# Substitutions in a minibinder against a nucleotidyltransferase domain

The binder covers a surface made of helices, strands and loops. Its helices present arginines and leucines, while the neighbouring strands and loops mix aspartates with hydrophobic side chains. The target is a polymerase beta nucleotidyltransferase domain-containing protein from Geobacteraceae, possibly represented here by just one domain.

Target: MIHADKEKLKRELVAALAVDENVEKIVIFGSFTRSATPHDMDVAVFCDSKDDYLTLALALRRKLRSLSNVIPIDLLPVTVPYDPASVFLQEINKGEVVYEKRH

Starting 93-residue minibinder: VKLLVSDSLEVLRFRQYEGYSDDPNIEYVGVDLILRLDSGRIVQLQIAIEFERDPDDGEFKAVAVKHDASNGANFDVRIVGPDTISITLIDSN

Structure prediction before any mutation:
Amino acid sequence: MIHADKEKLKRELVAALAVDENVEKIVIFGSFTRSATPHDMDVAVFCDSKDDYLTLALALRRKLRSLSNVIPIDLLPVTVPYDPASVFLQEINKGEVVYEKRH
Amino acid sequence: VKLLVSDSLEVLRFRQYEGYSDDPNIEYVGVDLILRLDSGRIVQLQIAIEFERDPDDGEFKAVAVKHDASNGANFDVRIVGPDTISITLIDSN
């Protein structure tokens, strides 16, 4: 198995997504944060966008197509406003913030 | 979600993940496929599906679908049942 450099993968993820003005925060969560040899990457992308969810999800996944061929990426777009009590946010809140847009 | 994939397509990778929704009557599902075509060509097909709870029976049923494919491939992706998506390749030269 070819081991990917975790820090290189994080930089590539941010580079692919942070160019989008609507992306506010990127969080990597799940097993990637705990494993030296991760087999996938779980990514939450917090967006301030007026696009419907399906359009947003596909646009983000398209940006990650090349990286997703290096490592599987489970992408979870999160739009504002969101419910902070959501079950989905429990695991995301334990994750690593790799990008947060300054205002 | 159930996928009806054309016999001419070989599924090399299947991933399904949940989307985010604050509305208890709406669920989102994402599907990411790597497919081998009859030509041997490899294509990534990404699908996003919206489910709504049917007030008559309380079951979530697919109501909208969008997709995007790599490498210029064109697919016909349709809702064909309450939890079932049909995927066929559109032959474009």

All structures and binding outcomes here are predicted, not measured. Each mutant is made from the running best and compared with it, beginning with the starting design. Substitutions always refer to the binder.

## p.Ile49Ala

Q: Will p.Ile49Ala let the binder engage the target more strongly?

A: No, about as strongly, by prediction. On binder strand 4, isoleucine and alanine alike only graze the target's Leu54, so trimming the side chain probably costs little. Ile49 stays.

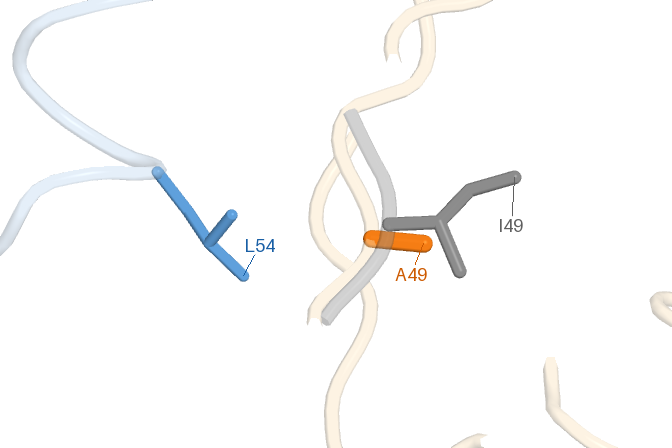
Binder p.Ile49Ala beside target Leu54, with the old side chain gray, the new one orange and target residues blue. Only one of the repeated predictions is pictured each time, with dashes for its possible hydrogen bonds; the discussion ignores those that don't recur across predictions.

## p.Lys66Asn

Q: For binding, is p.Lys66Asn an upgrade or a downgrade?

A: A large predicted downgrade. From strand 5, Lys66 forms a salt bridge with target Asp52, hydrogen-bonds to Thr55 and lies against Leu54. Short, neutral asparagine presumably cannot do all three, and the mutant has no reliable placement. Lys66 stays.

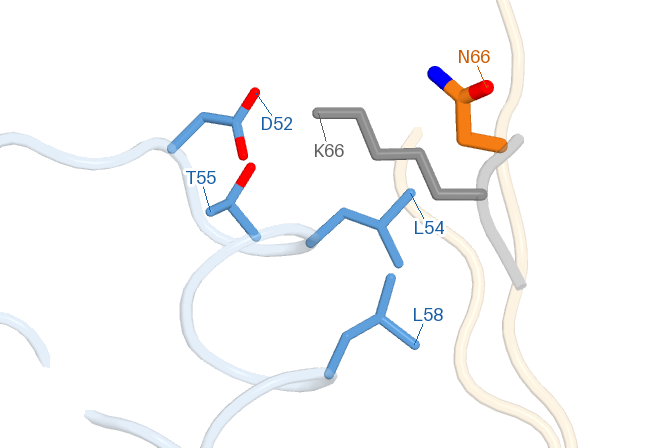
Binder p.Lys66Asn with target Asp52, Leu54, Thr55 and Leu58.

## p.Lys66Leu

Q: Does p.Lys66Leu reduce binding?

A: Yes, predicted binding falls sharply, and the binder's placement is again uncertain. Leucine could supply hydrophobic contact but offers nothing to target Asp52 or Thr55, suggesting that lysine's charged tip matters. Lysine is kept.

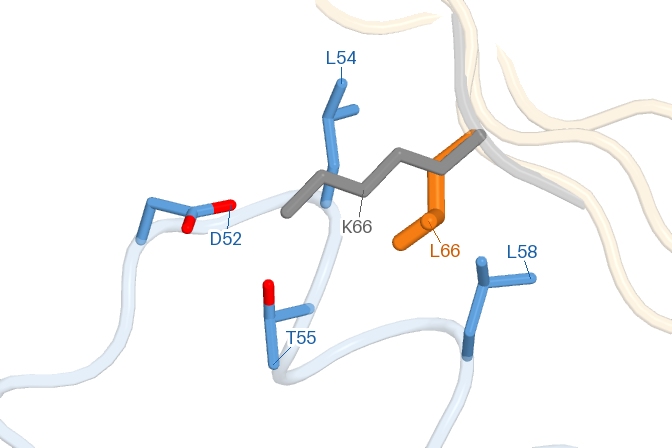
Binder p.Lys66Leu, laid onto the earlier design's pose, with target Asp52, Leu54, Thr55 and Leu58.

## p.Tyr28Trp

Q: What's the verdict on p.Tyr28Trp?

A: Unfavourable, with weaker predicted binding. On strand 3, tryptophan rests against target Tyr53 and Leu54 as tyrosine does, but binder Tyr20 loses its backbone hydrogen bond to Tyr53. The larger ring may disturb that neighbouring fit. Tyr28 stays.

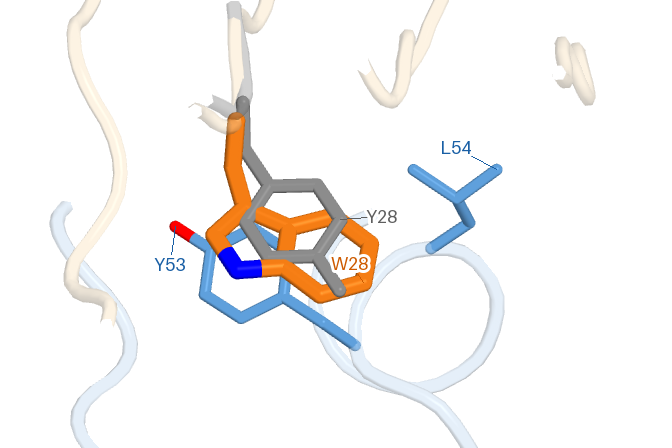
Binder p.Tyr28Trp with target Tyr53 and Leu54.

## p.Ile49Tyr

Q: Is p.Ile49Tyr likely to gain or lose affinity?

A: Likely neither; predicted affinity holds. Tyrosine, like isoleucine and alanine, only brushes target Leu54, so side-chain size seems unimportant here. The running best is unchanged.

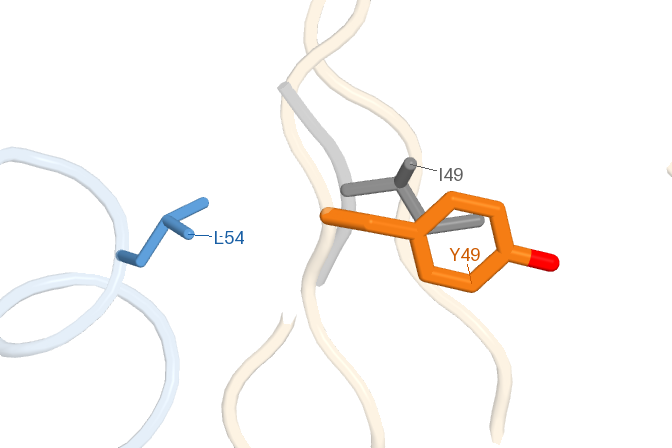
Binder p.Ile49Tyr beside target Leu54.

## p.Glu50Ser

Q: How does p.Glu50Ser rate for binding?

A: Neutral, most likely. Serine keeps glutamate's contact with target Leu54 from strand 4, so the charge appears dispensable. Binder Asp22 loses its contact with target Tyr82 and its hydrogen bond to Asp83 without evident cost. Glu50 stays.

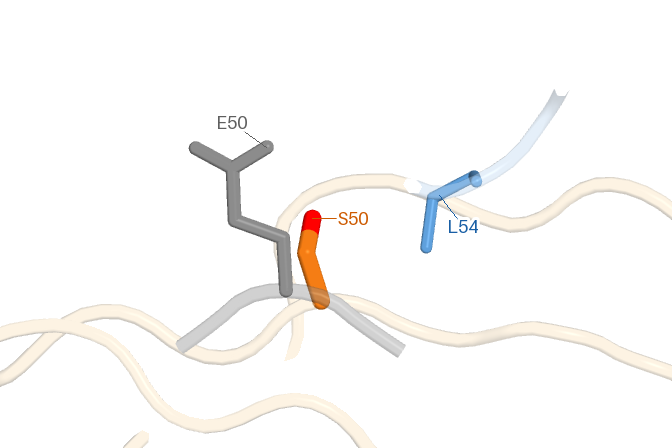
Binder p.Glu50Ser beside target Leu54.

## p.Lys66Gly

Q: Will p.Lys66Gly let the binder engage the target more strongly?

A: No, far less strongly in the prediction, which finds no dependable binding arrangement. Glycine removes the side chain that reaches target Asp52, Leu54 and Thr55, and may also loosen the strand. Lys66 stays.

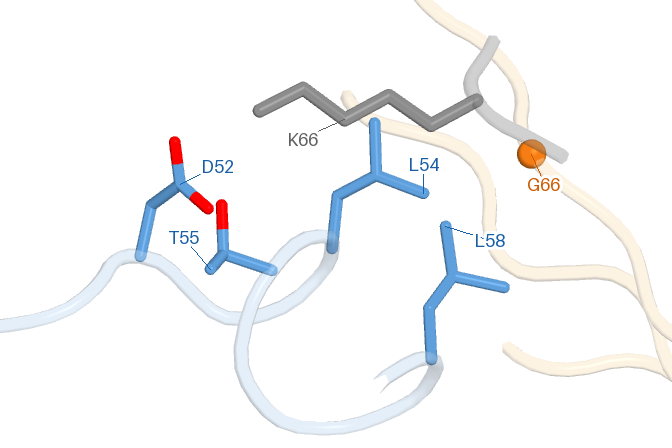
Binder p.Lys66Gly with target Asp52, Leu54, Thr55 and Leu58.

## p.Gln46Asp

Q: For binding, is p.Gln46Asp an upgrade or a downgrade?

A: A predicted upgrade. On strand 4, glutamine hydrogen-bonds to target Arg65 and the backbone of Arg61. Aspartate still lies against Arg61 and forms a salt bridge with Arg65. Negative charge beside these arginines plausibly outweighs the lost contacts, including binder Glu18's with target Phe88. This mutant becomes the running best.

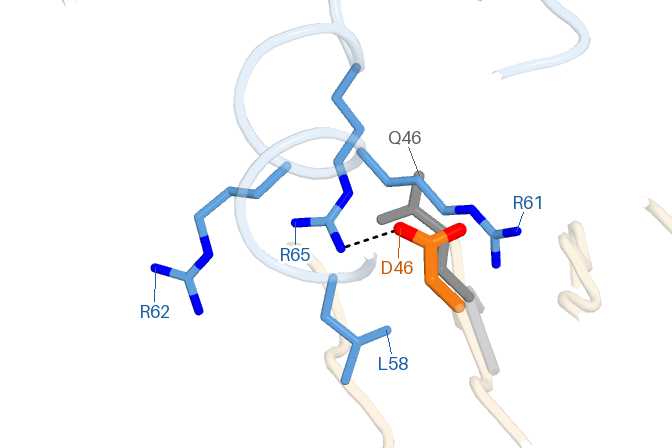
Binder p.Gln46Asp with target Leu58, Arg61, Arg62 and Arg65.

## p.Arg15Gln

Q: Does p.Arg15Gln reduce binding?

A: No, predicted binding holds. In the running best, Arg15 on strand 2 forms salt bridges with target Asp40 and Asp74 and touches Pro72. Glutamine makes only a hydrogen bond to Asp74. New contacts, including a salt bridge from binder Asp32 to target Arg61, may compensate. Arg15 stays.

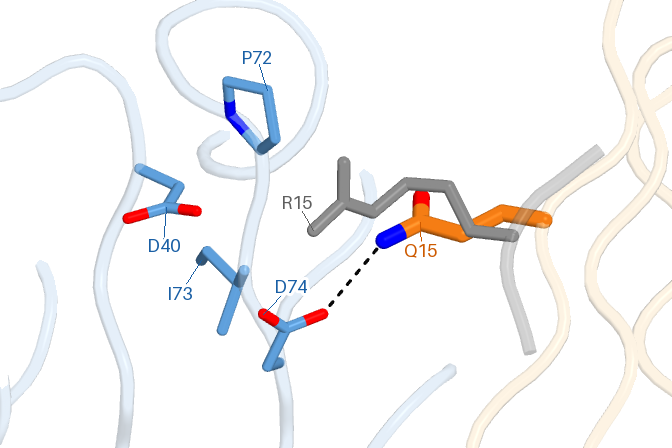
Binder p.Arg15Gln with target Asp40, Pro72, Ile73 and Asp74.

## p.Gln44Gly

Q: What's the verdict on p.Gln44Gly?

A: Neutral; predicted binding is about the same. Glutamine on strand 4 leans on target Arg65, which glycine hardly reaches, so that contact seems to contribute little. Gln44 stays.

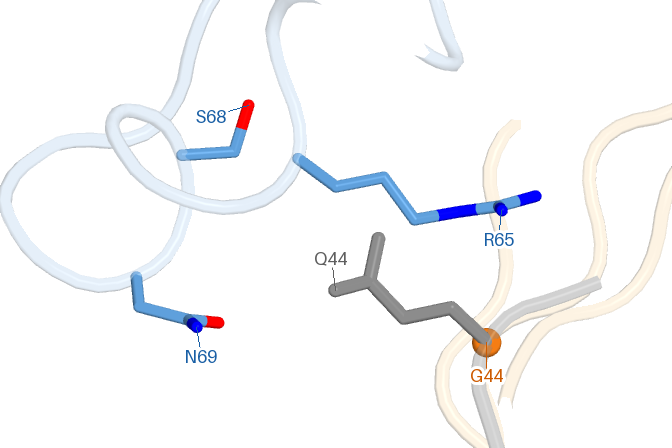
Binder p.Gln44Gly with target Arg65, Ser68 and Asn69.

## p.Asp46Pro

Q: Is p.Asp46Pro likely to gain or lose affinity?

A: Likely to lose it, by prediction. Proline still touches target Arg61 but forfeits the Arg65 salt bridge, and binder Ser70 also loses contact with Arg65. Lacking a backbone NH, proline may disrupt the strand too. Asp46 stays.

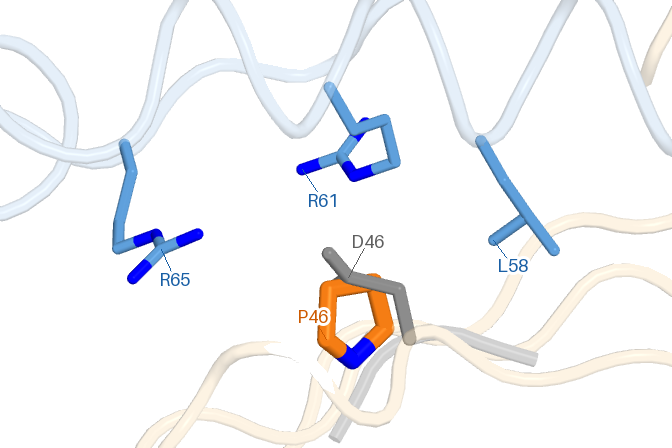
Binder p.Asp46Pro with target Leu58, Arg61 and Arg65.

## p.Gln44Thr

Q: How does p.Gln44Thr rate for binding?

A: Neutral, most likely. Threonine preserves glutamine's contact with target Arg65, while binder Tyr17 trades target Ile73 for Arg61 and Leu75 without evident benefit. The running best is unchanged.

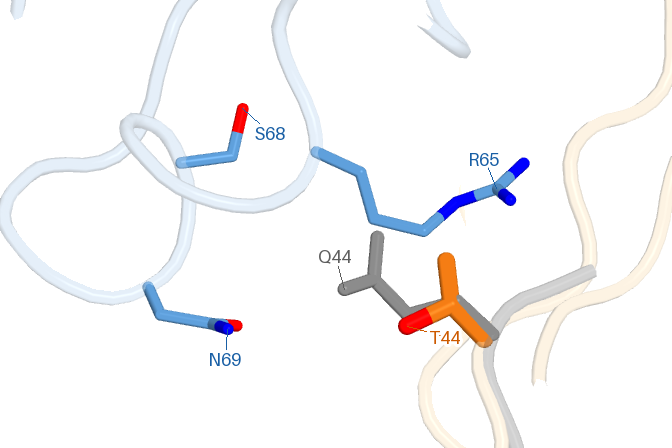
Binder p.Gln44Thr with target Arg65, Ser68 and Asn69.

## p.Lys66His

Q: Will p.Lys66His let the binder engage the target more strongly?

A: No, less strongly, by prediction. Histidine retains contact with target Leu54 but loses the Asp52 salt bridge and Thr55 hydrogen bond. Shorter and mostly uncharged, it probably replaces only lysine's packing. Lys66 stays.

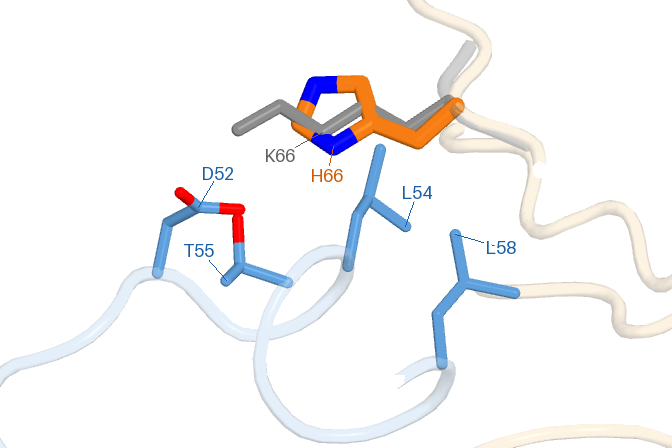
Binder p.Lys66His with target Asp52, Leu54, Thr55 and Leu58.

## p.Tyr20Val

Q: For binding, is p.Tyr20Val an upgrade or a downgrade?

A: Neither; a predicted sideways move. This loop tyrosine nestles against target Val78, Tyr82, Phe88 and Leu89. Valine touches Leu76 and Phe88 and keeps the backbone hydrogen bond to Tyr53, so a smaller hydrophobic group apparently suffices. Tyr20 stays.

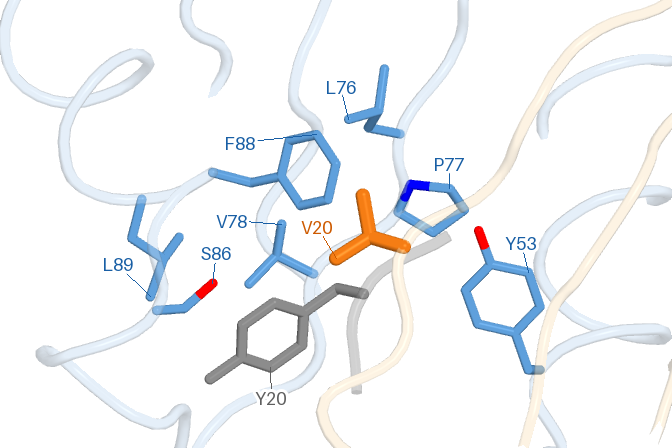
Binder p.Tyr20Val with target Tyr53, Leu76, Val78, Phe88 and Leu89.

## p.Arg15Glu

Q: Does p.Arg15Glu reduce binding?

A: No, predicted binding holds. Glutamate gives up arginine's salt bridges with target Asp40 and Asp74 and makes no lasting contact. Together with the glutamine result, this suggests that those bridges add little. Arg15 stays.

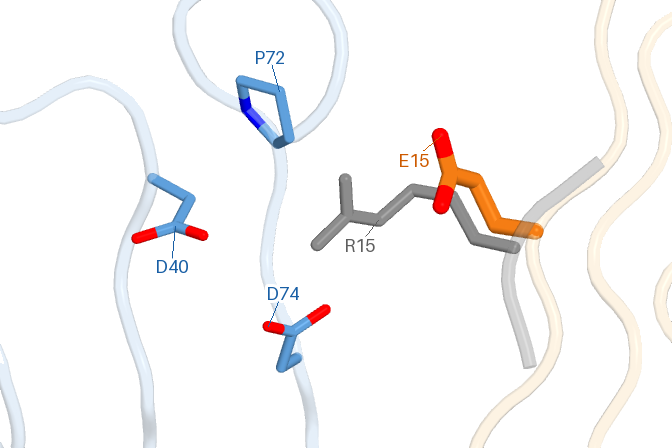
Binder p.Arg15Glu with target Asp40, Pro72 and Asp74.

## p.Tyr17Arg

Q: What's the verdict on p.Tyr17Arg?

A: Favourable: predicted binding improves. On strand 2, tyrosine contacts target Arg61, Ile73 and Asp74, hydrogen-bonding to Ile73's backbone. Arginine keeps the Asp74 contact and adds a salt bridge with Asp42, so positive charge seems to suit this acidic spot. Binder Arg13 also gains contact with target Pro72. This mutant becomes the running best.

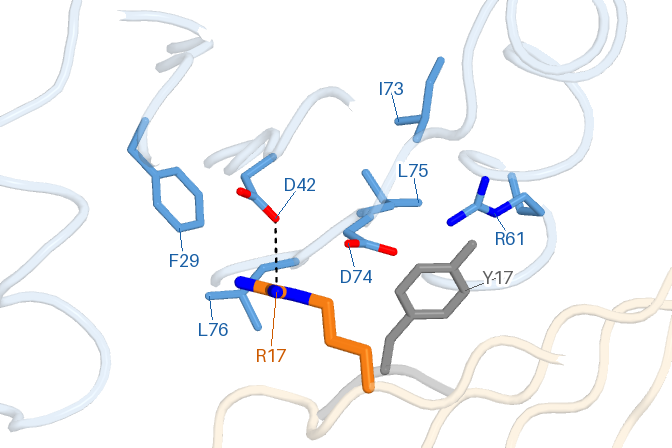
Binder p.Tyr17Arg with target Phe29, Asp42, Arg61, Ile73 and Asp74.

## p.Tyr20Asn

Q: Is p.Tyr20Asn likely to gain or lose affinity?

A: It is predicted to lose a great deal. Asparagine keeps only the contact with target Phe88, losing Tyr53, Val78, Tyr82 and Asp83, and binder Asp22 also lets go of Asp83. Since valine is tolerated, the likely problem is polarity in a hydrophobic patch rather than size. Tyr20 stays.

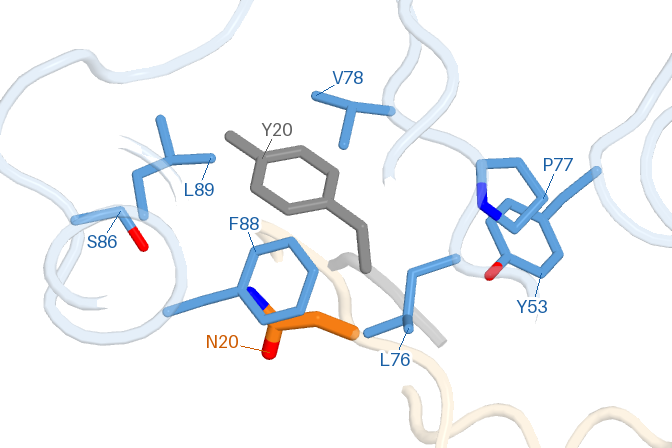
Binder p.Tyr20Asn with target Tyr53, Leu76, Val78, Phe88 and Leu89.

## p.Gln44His

Q: How does p.Gln44His rate for binding?

A: Beneficial, most likely. In the running best, glutamine touches target Arg65 and hydrogen-bonds to Asn69; histidine does the same. Binder Arg13 gains a hydrogen bond to target Ser68's backbone, while binder Asp68 loses a backbone one to target Arg65. These contacts do not clearly explain the gain. This mutant becomes the running best.

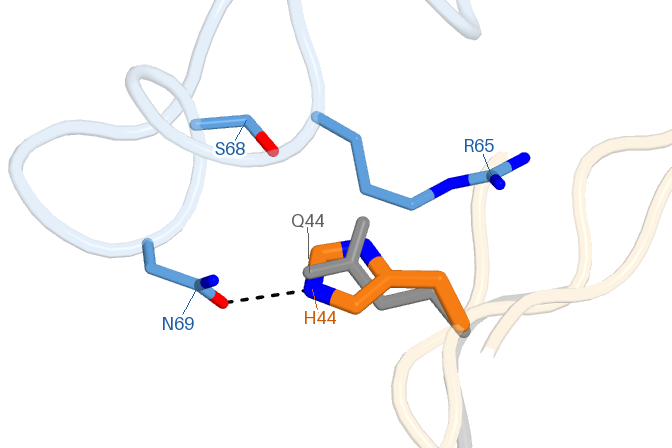
Binder p.Gln44His with target Arg65, Ser68 and Asn69.

## p.Tyr28Val

Q: Will p.Tyr28Val let the binder engage the target more strongly?

A: No, far less strongly, by prediction. Valine touches target Tyr53 but no longer Leu54, and binder Arg13 loses its contacts with target Ser68 and Pro72. With tryptophan also worse, tyrosine's size and shape seem well matched here. Tyr28 stays.

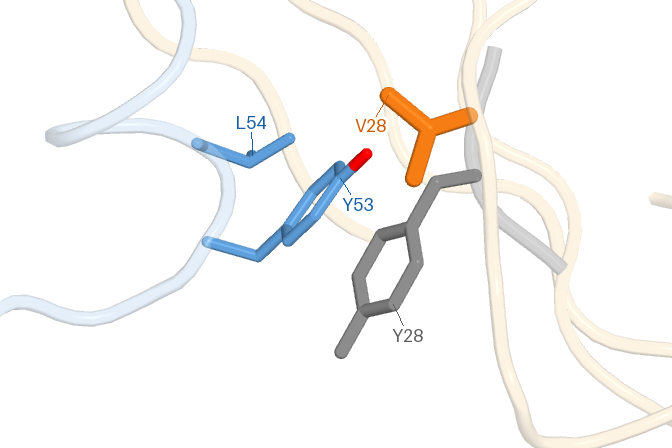
Binder p.Tyr28Val with target Tyr53 and Leu54.

## The combination p.Tyr17Arg/p.Gln44His/p.Gln46Asp

The overall best carries these three substitutions. It is predicted to bind far better than the starting design, with a confidently modelled interface.

Final sequence: VKLLVSDSLEVLRFRQREGYSDDPNIEYVGVDLILRLDSGRIVHLDIAIEFERDPDDGEFKAVAVKHDASNGANFDVRIVGPDTISITLIDSN

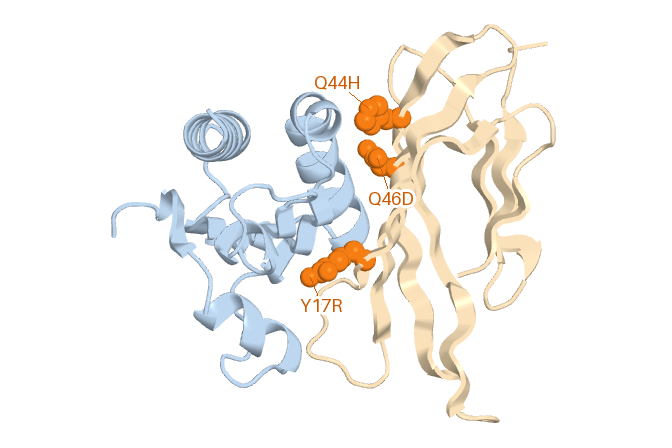
The final complex, with the target pale blue, the binder pale orange and the side chains that differ from the start as orange spheres.

## What the target wants

Around target Tyr53 and Leu54, the predictions favour binder Tyr28 for packing and Lys66 for reaching Asp52 and Thr55. Binder position 20 appears to need a hydrophobic side chain, tyrosine or valine, against the patch around target Phe88.

Elsewhere they favour well-placed charge. Binder Asp46 pairs with target Arg61 and Arg65, alongside the untested Asp32 and Asp68, and binder Arg17 pairs with target Asp42. Histidine is preferred at binder position 44, for unclear reasons. Positions 15, 49 and 50 tolerate every substitution tried, so even a modelled salt bridge can be dispensable.

The predictions argue against replacing binder Lys66, enlarging or shrinking Tyr28, putting a small polar residue such as asparagine at position 20, or introducing proline at position 46.